Edits to an antibody Fv against a SpoIIAA-like protein

The target is a SpoIIAA-like protein from Boseongicola.

Target sequence: MFTLDCDAGGFVRLNIGGKIDEAEMKAGLEEFLKIVQAADKTDFLYTIKDFEFPALQAIAVEFGYLPRLFASLPKIGKVAVVADQVWLRKAADIEGMLIPGLTIETFPPDAEDDAKAWLTGTA

Starting Fv, numbered sequentially along each chain: VH: QVQLQESGPGLVKPSQTLSLTCTVSGYSYTSRDYYNWIRQHPGKGLEWIGYIEYEYDTNYNPSLKSRVTISRDTSKNQFSLKLSSVTAADTAVYYCARYYKSDNYWGQGTLVTVSS VL: DVVMTQSPLSLPVTLGQPASISCRSSQSFNGLILILLLEWFQQRPGQSPRLLIYGGSGRASGVPDRFSGSGSGTDFTLKISRVEAEDVGVYYCYQSTENSDTFGQGTKLEIK

Predicted structure:
């Protein structure tokens, strides 16, 4: 699963779970780029549940999008990551530290309200 | 400055429960910290025992999981290790450590000997 | 269970020469996420371990730039460009996994 929804709080919810196939990867990444291009800066709430590594065909699609994704970094605001798997939260924290200009905070699944508060600056 | 200090009995009899406490000072708790126990047998390498994530979950080394409990007392800035049914094979230096992103703080370690 | 395998286990090095330590994860999947979960620790004689490298390549605070980390897939490397006397100790790779966190066996670096 790779779907995007606009939240009433002014951020975009990005839903990730299970094993993403090639078509889902392409559709999700095209919608992500469309949303990011439509605003000066966009905050994201990633919700990740039961993540499984995609097949090679889906990974190849993602690699084809990397130049456009990196070009979009200036338009990416805060990224809150709510994930049920600890190793994903650890990896996301480190990614935010290694990529300049990327602001990531991670949250366990029962702390989604804390994630929303952090995104909106009320935390 | 963040400091961690292990405390507890240095000698434990076989079949008893090894109980250690780590006192953490010089910081504010966050919900994203990982509070770890690691041990090192005499002359051997490091073995990860487990961690507790503040207010969320524990994760334990599968080889020890049936005997390990890690808990915390936020009112005292402490987290604890209990290892049940110990044998001489559990003799080691025990470290507590706090991980947060690239920040990584360790206690100085405490030797626990399991002997009759 | 995931096993982290280090090579060599003993590494005698002449002062001022480079050193290289390898680590392999037994994880079956491949991807950029494995290197993000890879850390290197140094334990000097009689001391607690300290973090050197996080996320496979990031230097922790206070770590000299002669230390560098790299890797891809399940294979990771720690390099010391010029070994100094203070670098004596045991080096451990460490990886968070889905089921547990795991240290490698350690590599003892000695000055010959």
């Amino acid at each position: 699963m790779f779907t995007l929804d606009c939240d009433a709080g002014g951020f975009v919810r990005l839903n990730i779970g299970g094993k993403i196939d090639e078509a889902e990867m392409k559709a999700g990444l095209e919608e992500f780029l469309k949303i990011v291009q439509a605003a000066d800066k966009t905050d994201f709430l990633y919700t990740i549940k039961d993540f499984e590594f995609p097949a090679l065909q889906a990974i190849a699609v993602e690699f084809g999008y990397l130049p456009r994704l990196f070009a979009s970094l200036p338009k990416i605001g805060k990224v809150a990551v709510v994930a049920d798997q600890v190793w994903l939260r650890k990896a996301a924290d480190i990614e935010g530290m290694l990529i300049p200009g990327l602001t990531i905070e991670t949250f366990p699944p029962d702390a989604e309200d804390d994630a929303k508060a952090w995104l909106t600056g009320t935390a | 400055q963040v400091q961690l200090q292990e405390s507890g009995p240095g000698l434990v009899k076989p079949s008893q429960t090894l109980s250690l406490t780590c006192t953490v000072s010089g910081y504010s708790y966050t919900s994203r910290d990982y509070y770890n126990w690691i041990r090192q047998h005499p002359g051997k390498g490091l073995e990860w025992i487990g961690y507790i994530e503040y207010e969320y979950d524990t994760n334990y080394n599968p080889s020890l999981k049936s005997r390990v409990t890690i808990s915390r007392d936020t009112s005292k800035n402490q987290f604890s290790l209990k290892l049940s049914s110990v044998t001489a094979a559990d003799t080691a230096v025990y470290y507590c450590a706090r991980y947060y992103k690239s920040d990584n703080y360790w206690g100085q370690g405490t030797l626990v000997t399991v002997s009759s | 269970d995931v096993v982290m395998t280090q090579s060599p286990l003993s590494l005698p090095v002449t002062l001022g020469q480079p050193a290289s330590i390898s680590c392999r994860s037994s994880q079956s999947f491949n991807g950029l996420i494995l290197i993000l979960l890879l850390e290197w620790f140094q334990q000097r004689p009689g001391q607690s371990p300290r973090l050197l490298i996080y996320g496979g390549s990031g230097r922790a605070s206070g770590v000299p730039d002669r230390f560098s980390g790299s890797g891809s897939g399940t294979d990771f490397t720690l390099k010391i460009s010029r070994v100094e006397a203070e670098d004596v100790g045991v080096y451990y790779c460490y990886q968070s996994t889905e089921n547990s966190d795991t240290f490698g066996q350690g590599t003892k670096l000695e000055i010959k």

All structures and binding outcomes here were computed, and none was tested experimentally.

The first mutant combined VL F29M, Y54H and T97S. VL F29 had rested on the target's F53, framework residue VL Y54 on its helical I94, M97 and L98, and VL T97 had grazed its W87. For this binder, the edits were predicted to hinder binding. VL M29 reached both F53 and W87, but VL H54 only skimmed the helix, and VH K101 lost its salt bridge to target E105. A smaller, more polar ring probably covered that hydrophobic patch poorly.

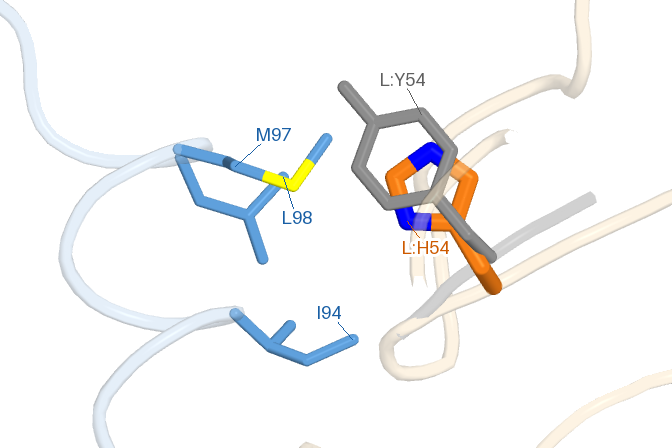
VL Y54H beside target I94, M97 and L98, with the old side chain gray, the new one orange and target residues blue. Dashes in these pictures mark polar contacts in a single prediction; the discussion ignores those that don't recur across predictions.

The next mutant carried VH Y56M, VH Y100R and VL G58L. VH Y56 had lain against target P108 and D110, while VH Y100 brushed E105 and VL G58 brushed L98. I'd call this set a heavy loser for predicted binding. Neither new VH residue held a contact, and VL L58 met target L98 while VL Y54 lost it. Aromatic rings sit well against proline, which methionine may have failed to imitate.

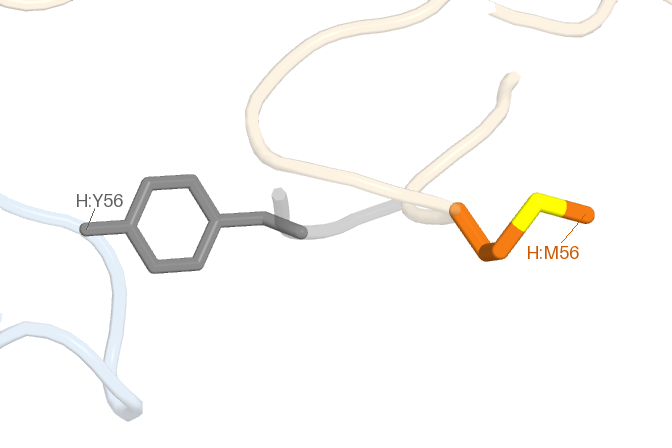
VH Y56M, with the old binder laid onto the new pose and no target residue near enough to draw.

VH Y34D came with VL I33V and E98L. VH Y34 had covered target V86 and K90, VL I33 had touched F53, W87 and A91, and VL E98 had leaned on W87. For this mutant, the modelled interface bound worse. VH D34 formed a salt bridge with K90 but gave up V86, and the shorter VL V33 missed A91. The charge pair apparently did not repay the lost packing.

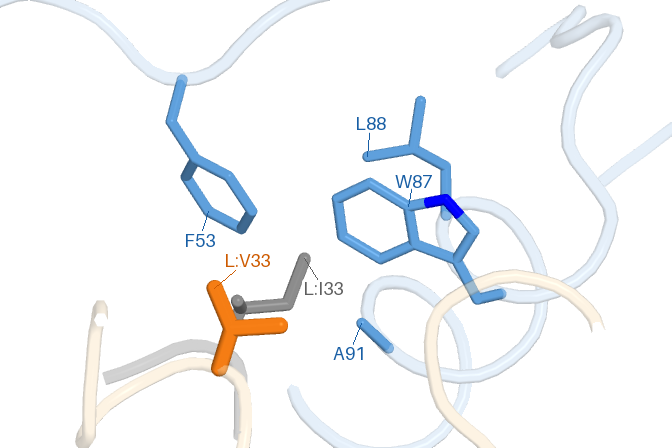
VL I33V among target F53, W87, L88 and A91.

Another mutant joined VH R32G to VL F29L and E98K. The original residues had paired with target E105, rested on F53 and leaned on W87, respectively. Carrying these edits, the predicted complex appeared less stable than the baseline. The pose shifted, the VH 32 salt bridge vanished, and although VL K98 lay against F53 and W87, VL I33 lost its hold on both and on A91. That disruption of CDR-L1 may explain the decline.

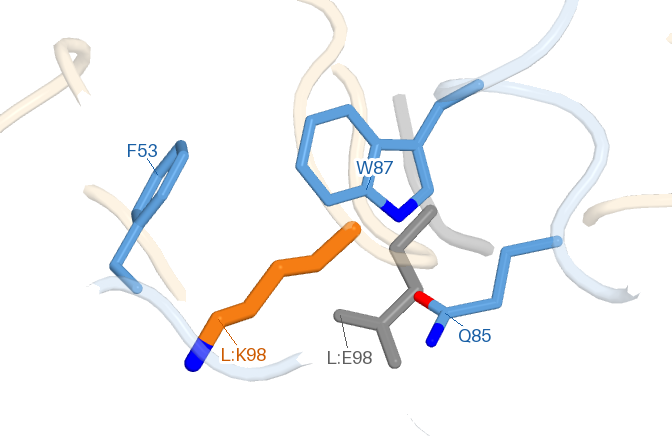
VL E98K near target F53, Q85 and W87.

VH Y34F and Y99E followed. VH Y34 in CDR-H1 had covered target V86 and K90, whereas VH Y99 in CDR-H3 had no lasting contact. For this binder, the pair was predicted to help binding, and it became the baseline. VH F34 kept the same packing without a hydroxyl, and VH E99 added a salt bridge to K90. Lysine offers both a hydrocarbon stem and a charged tip, and this pair plausibly served both, though neither edit was tested alone.

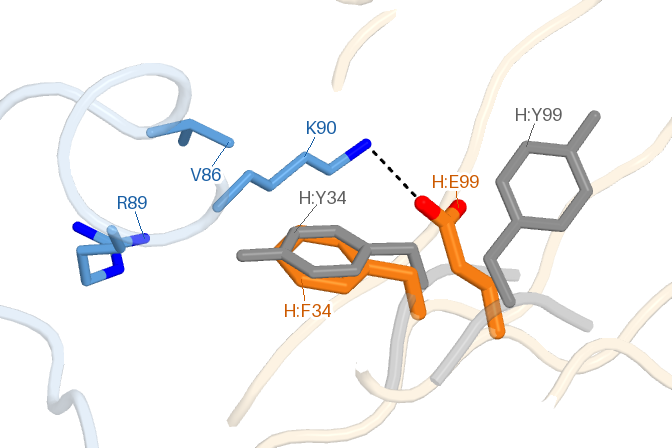
VH Y34F and Y99E around target V86, R89 and K90.

Next came VH S31Y, VH R32G and VL I33L. VH S31 had just reached target D114, VH R32 had engaged E105 and F107, and VL I33 had touched F53 and W87. I'd call the combination a winner for predicted binding, and all three edits were carried forward. VH Y31 spread across F107, P108, A111 and D114, hydrogen bonding to the aspartate, while VL L33 retained W87. The tyrosine's broad footprint probably outweighed the arginine's lost contacts. VH R32G had now appeared in both a loss and a gain, so its own effect remained unclear.

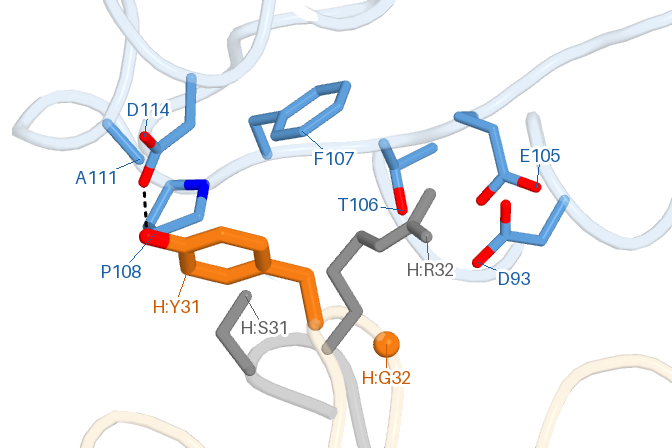
VH S31Y and R32G near target E105, F107, P108, A111 and D114.

VH E53V was then paired with VL F29L. The CDR-H2 glutamate had formed a salt bridge with target R89, and the phenylalanine had rested on target F53. This mutant was computed to bind worse. VH V53 only grazed V86 and R89, VL L29 held no contact, and in the shifted pose VL D101 lost its bridge to K90. Leaving those positive charges less well paired was a likely cost.

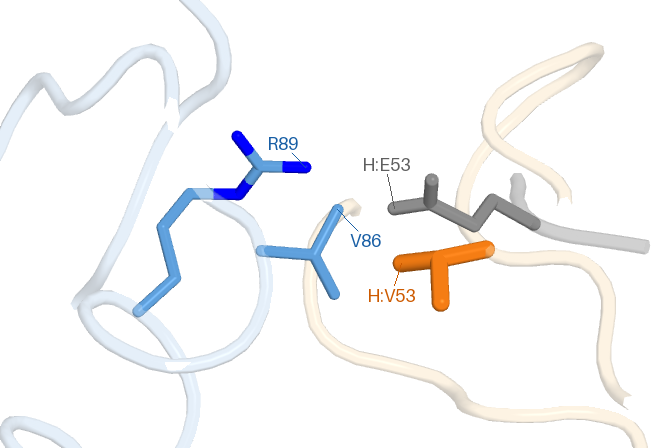
VH E53V beside target V86 and R89.

The following mutant held VH E99D, VH Y100G and VL Y54F. VH E99 had paired with target K90, VH Y100 had brushed E105, and VL Y54 had covered I94, M97 and L98. With these edits, the modelled complex looked far less stable than the baseline. VL F54 kept the helix contacts, but neither new VH residue engaged the target. Aspartate, one carbon shorter than glutamate, may have fallen short of K90, and the glycine may have loosened CDR-H3.

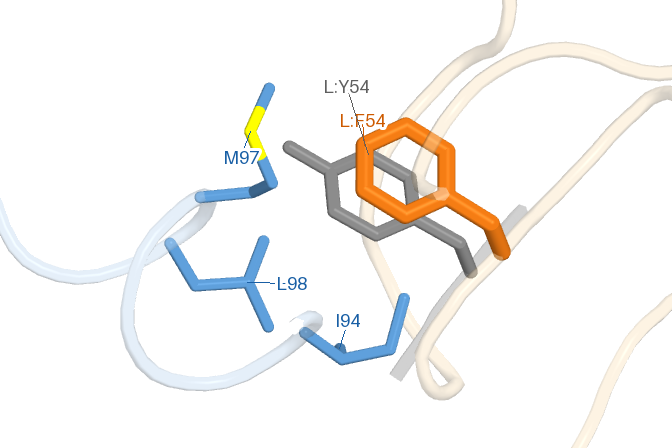
VL Y54F against target I94, M97 and L98.

VH F34D was tried with VL S96Y. VH F34 had covered target V86 and K90, and VL S96 had lightly touched W87 and K90. For this binder, the edits were expected to hinder binding. VH D34 hardly reached either of its partners. VL Y96 settled against K90, but VL L37 and D101 both lost that lysine, suggesting that the added bulk displaced useful contacts.

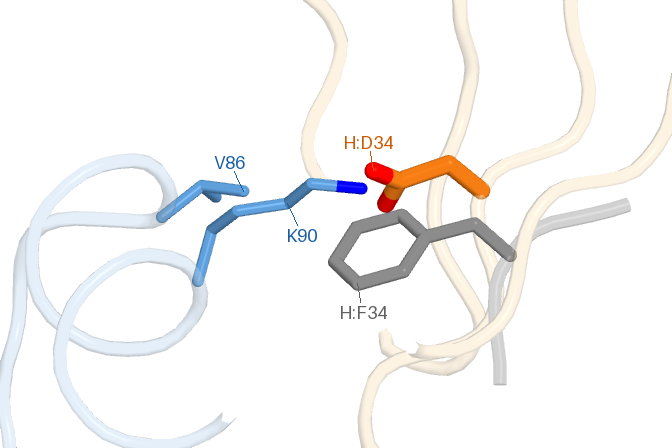
VH F34D near target V86 and K90.

VH Y51F came with VL L32E and L33F. VH Y51 had skimmed target V86 and K90, while VL L32 and L33 had lain on F63 and W87, respectively. I'd call this set neutral for predicted binding, and the baseline stayed. VH F51 settled on V86, and VL F33 joined the target's aromatic F51, F53 and W87, but VL E32 held no contact. Gains and losses in hydrophobic packing may have cancelled.

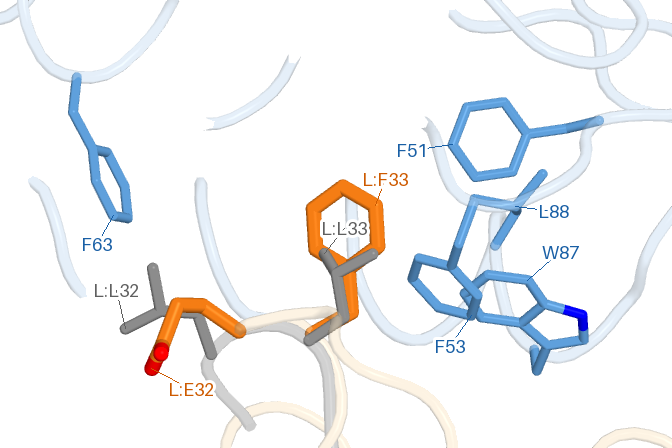
VL L33F and L32E near target F51, F53, F63, W87 and L88.

Another mutant combined VH Y31R with VL N30I and G55F. VH Y31 had spanned target F107, P108, A111 and D114, while VL N30 had grazed F53 and I59, and VL G55 had grazed I94 and L98. For this mutant, the interface was predicted to bind far worse. No reliable pose emerged, so contacts could not explain the result. Losing the tyrosine ring and crowding a glycine site were both possible causes.

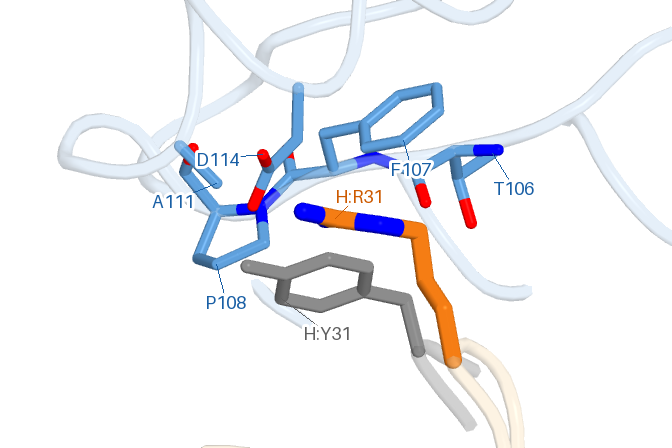
VH Y31R laid onto the earlier design's pose, near target T106, F107, P108, A111 and D114.

VH F34D returned alongside VL G58L. The phenylalanine had covered target V86 and K90, and the CDR-L2 glycine had brushed L98. Carrying both edits, the predicted complex appeared much less stable than the baseline. VH D34 paired with K90, but VL D101 lost that bridge, and VL L58 again took L98 from VL Y54. Both edits seemed to swap partners rather than add them. Aspartate at VH 34 had accompanied a loss each time, with or without a salt bridge, suggesting that the ring mattered more.

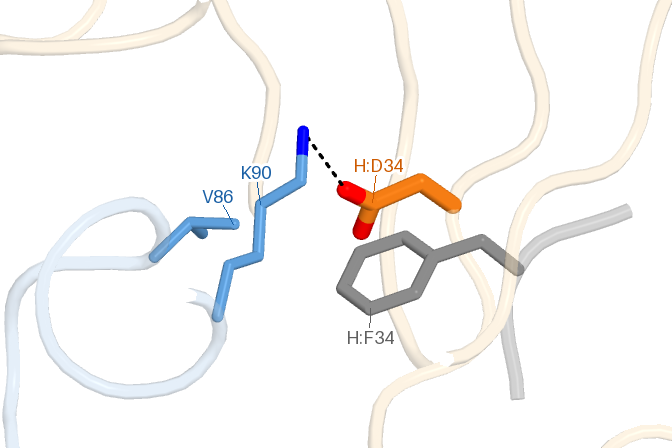
VH F34D beside target V86 and K90.

VH D57G was combined with VL F29L and T97G. VH D57 had no stable contact, VL F29 had rested on target F53, and VL T97 had grazed W87. For this binder, the edits were predicted to help binding, and they entered the baseline. None of the new residues held a contact, but the pose shifted, bringing VH Y56 onto target P108 and P109 and VL N30 onto W87. The glycines may have let the loops resettle, though the contacts did not identify a cause. VL F29L had also appeared in two losing mutants, each with a shifted pose.

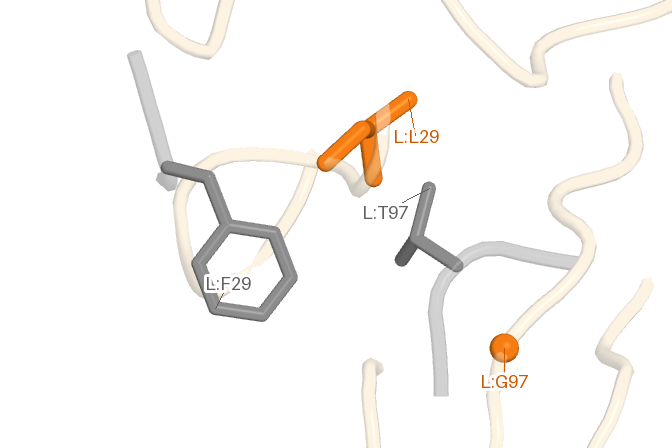
VL F29L and T97G, with the old binder laid onto the new pose and no target residue close enough to draw.

VH E99L was tested with VL Y54F. The glutamate had paired with target K90, and the tyrosine had covered I94, M97 and L98. I'd call this pair a large loss for predicted binding. VH L99 held no contact, VL F54 lost M97, and VH K101 lost its bridge to E105. Both replacements of VH E99 had broken the K90 bridge, suggesting that length and charge each mattered. Both came with VL Y54F, however, so the missing hydroxyl could have shared the blame.

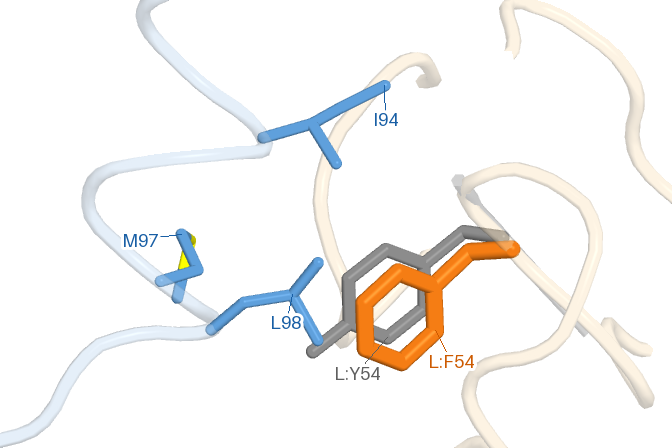
VL Y54F beside target I94, M97 and L98.

The best design carried VH S31Y, R32G, Y34F, D57G and Y99E with VL F29L, I33L and T97G. It was predicted to bind far better than the start, with a confidently modelled interface.

Final sequence: VH: QVQLQESGPGLVKPSQTLSLTCTVSGYSYTYGDFYNWIRQHPGKGLEWIGYIEYEYGTNYNPSLKSRVTISRDTSKNQFSLKLSSVTAADTAVYYCAREYKSDNYWGQGTLVTVSS VL: DVVMTQSPLSLPVTLGQPASISCRSSQSLNGLLLILLLEWFQQRPGQSPRLLIYGGSGRASGVPDRFSGSGSGTDFTLKISRVEAEDVGVYYCYQSGENSDTFGQGTKLEIK

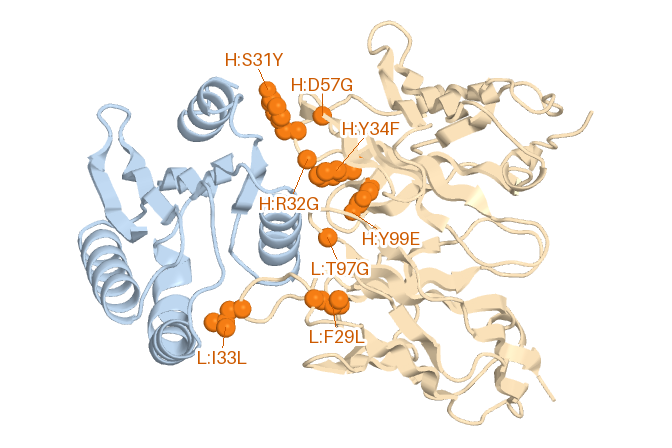
The whole final complex, with the target pale blue, the binder pale orange and side chains that differ from the start as orange spheres.

The predictions favored surrounding target K90 with glutamate at VH 99, aspartate at VL 101 and a ring at VH 34 that also covered V86. They favored keeping VH E53 opposite R89 and VH K101 opposite E105, with tyrosines at VH 31 and 56 on the target's stretch from F107 to D114.

In the light chain, the favored design used hydrophobic CDR-L1 side chains: VL L33 on target F63 and L66, VL L34 on F70, VL I35 on I94 and L98, and VL L37 on W87 and A91. VL Y54 covered I94, M97 and L98, and VL E98 hydrogen bonded to the backbone of V86 and W87. With the caution that edits always came in groups, the predictions argued against aspartate at VH 34, shortening or neutralizing VH E99, removing the charge at VH 53, replacing VL Y54, and adding bulk at VL 55, 58 or 96.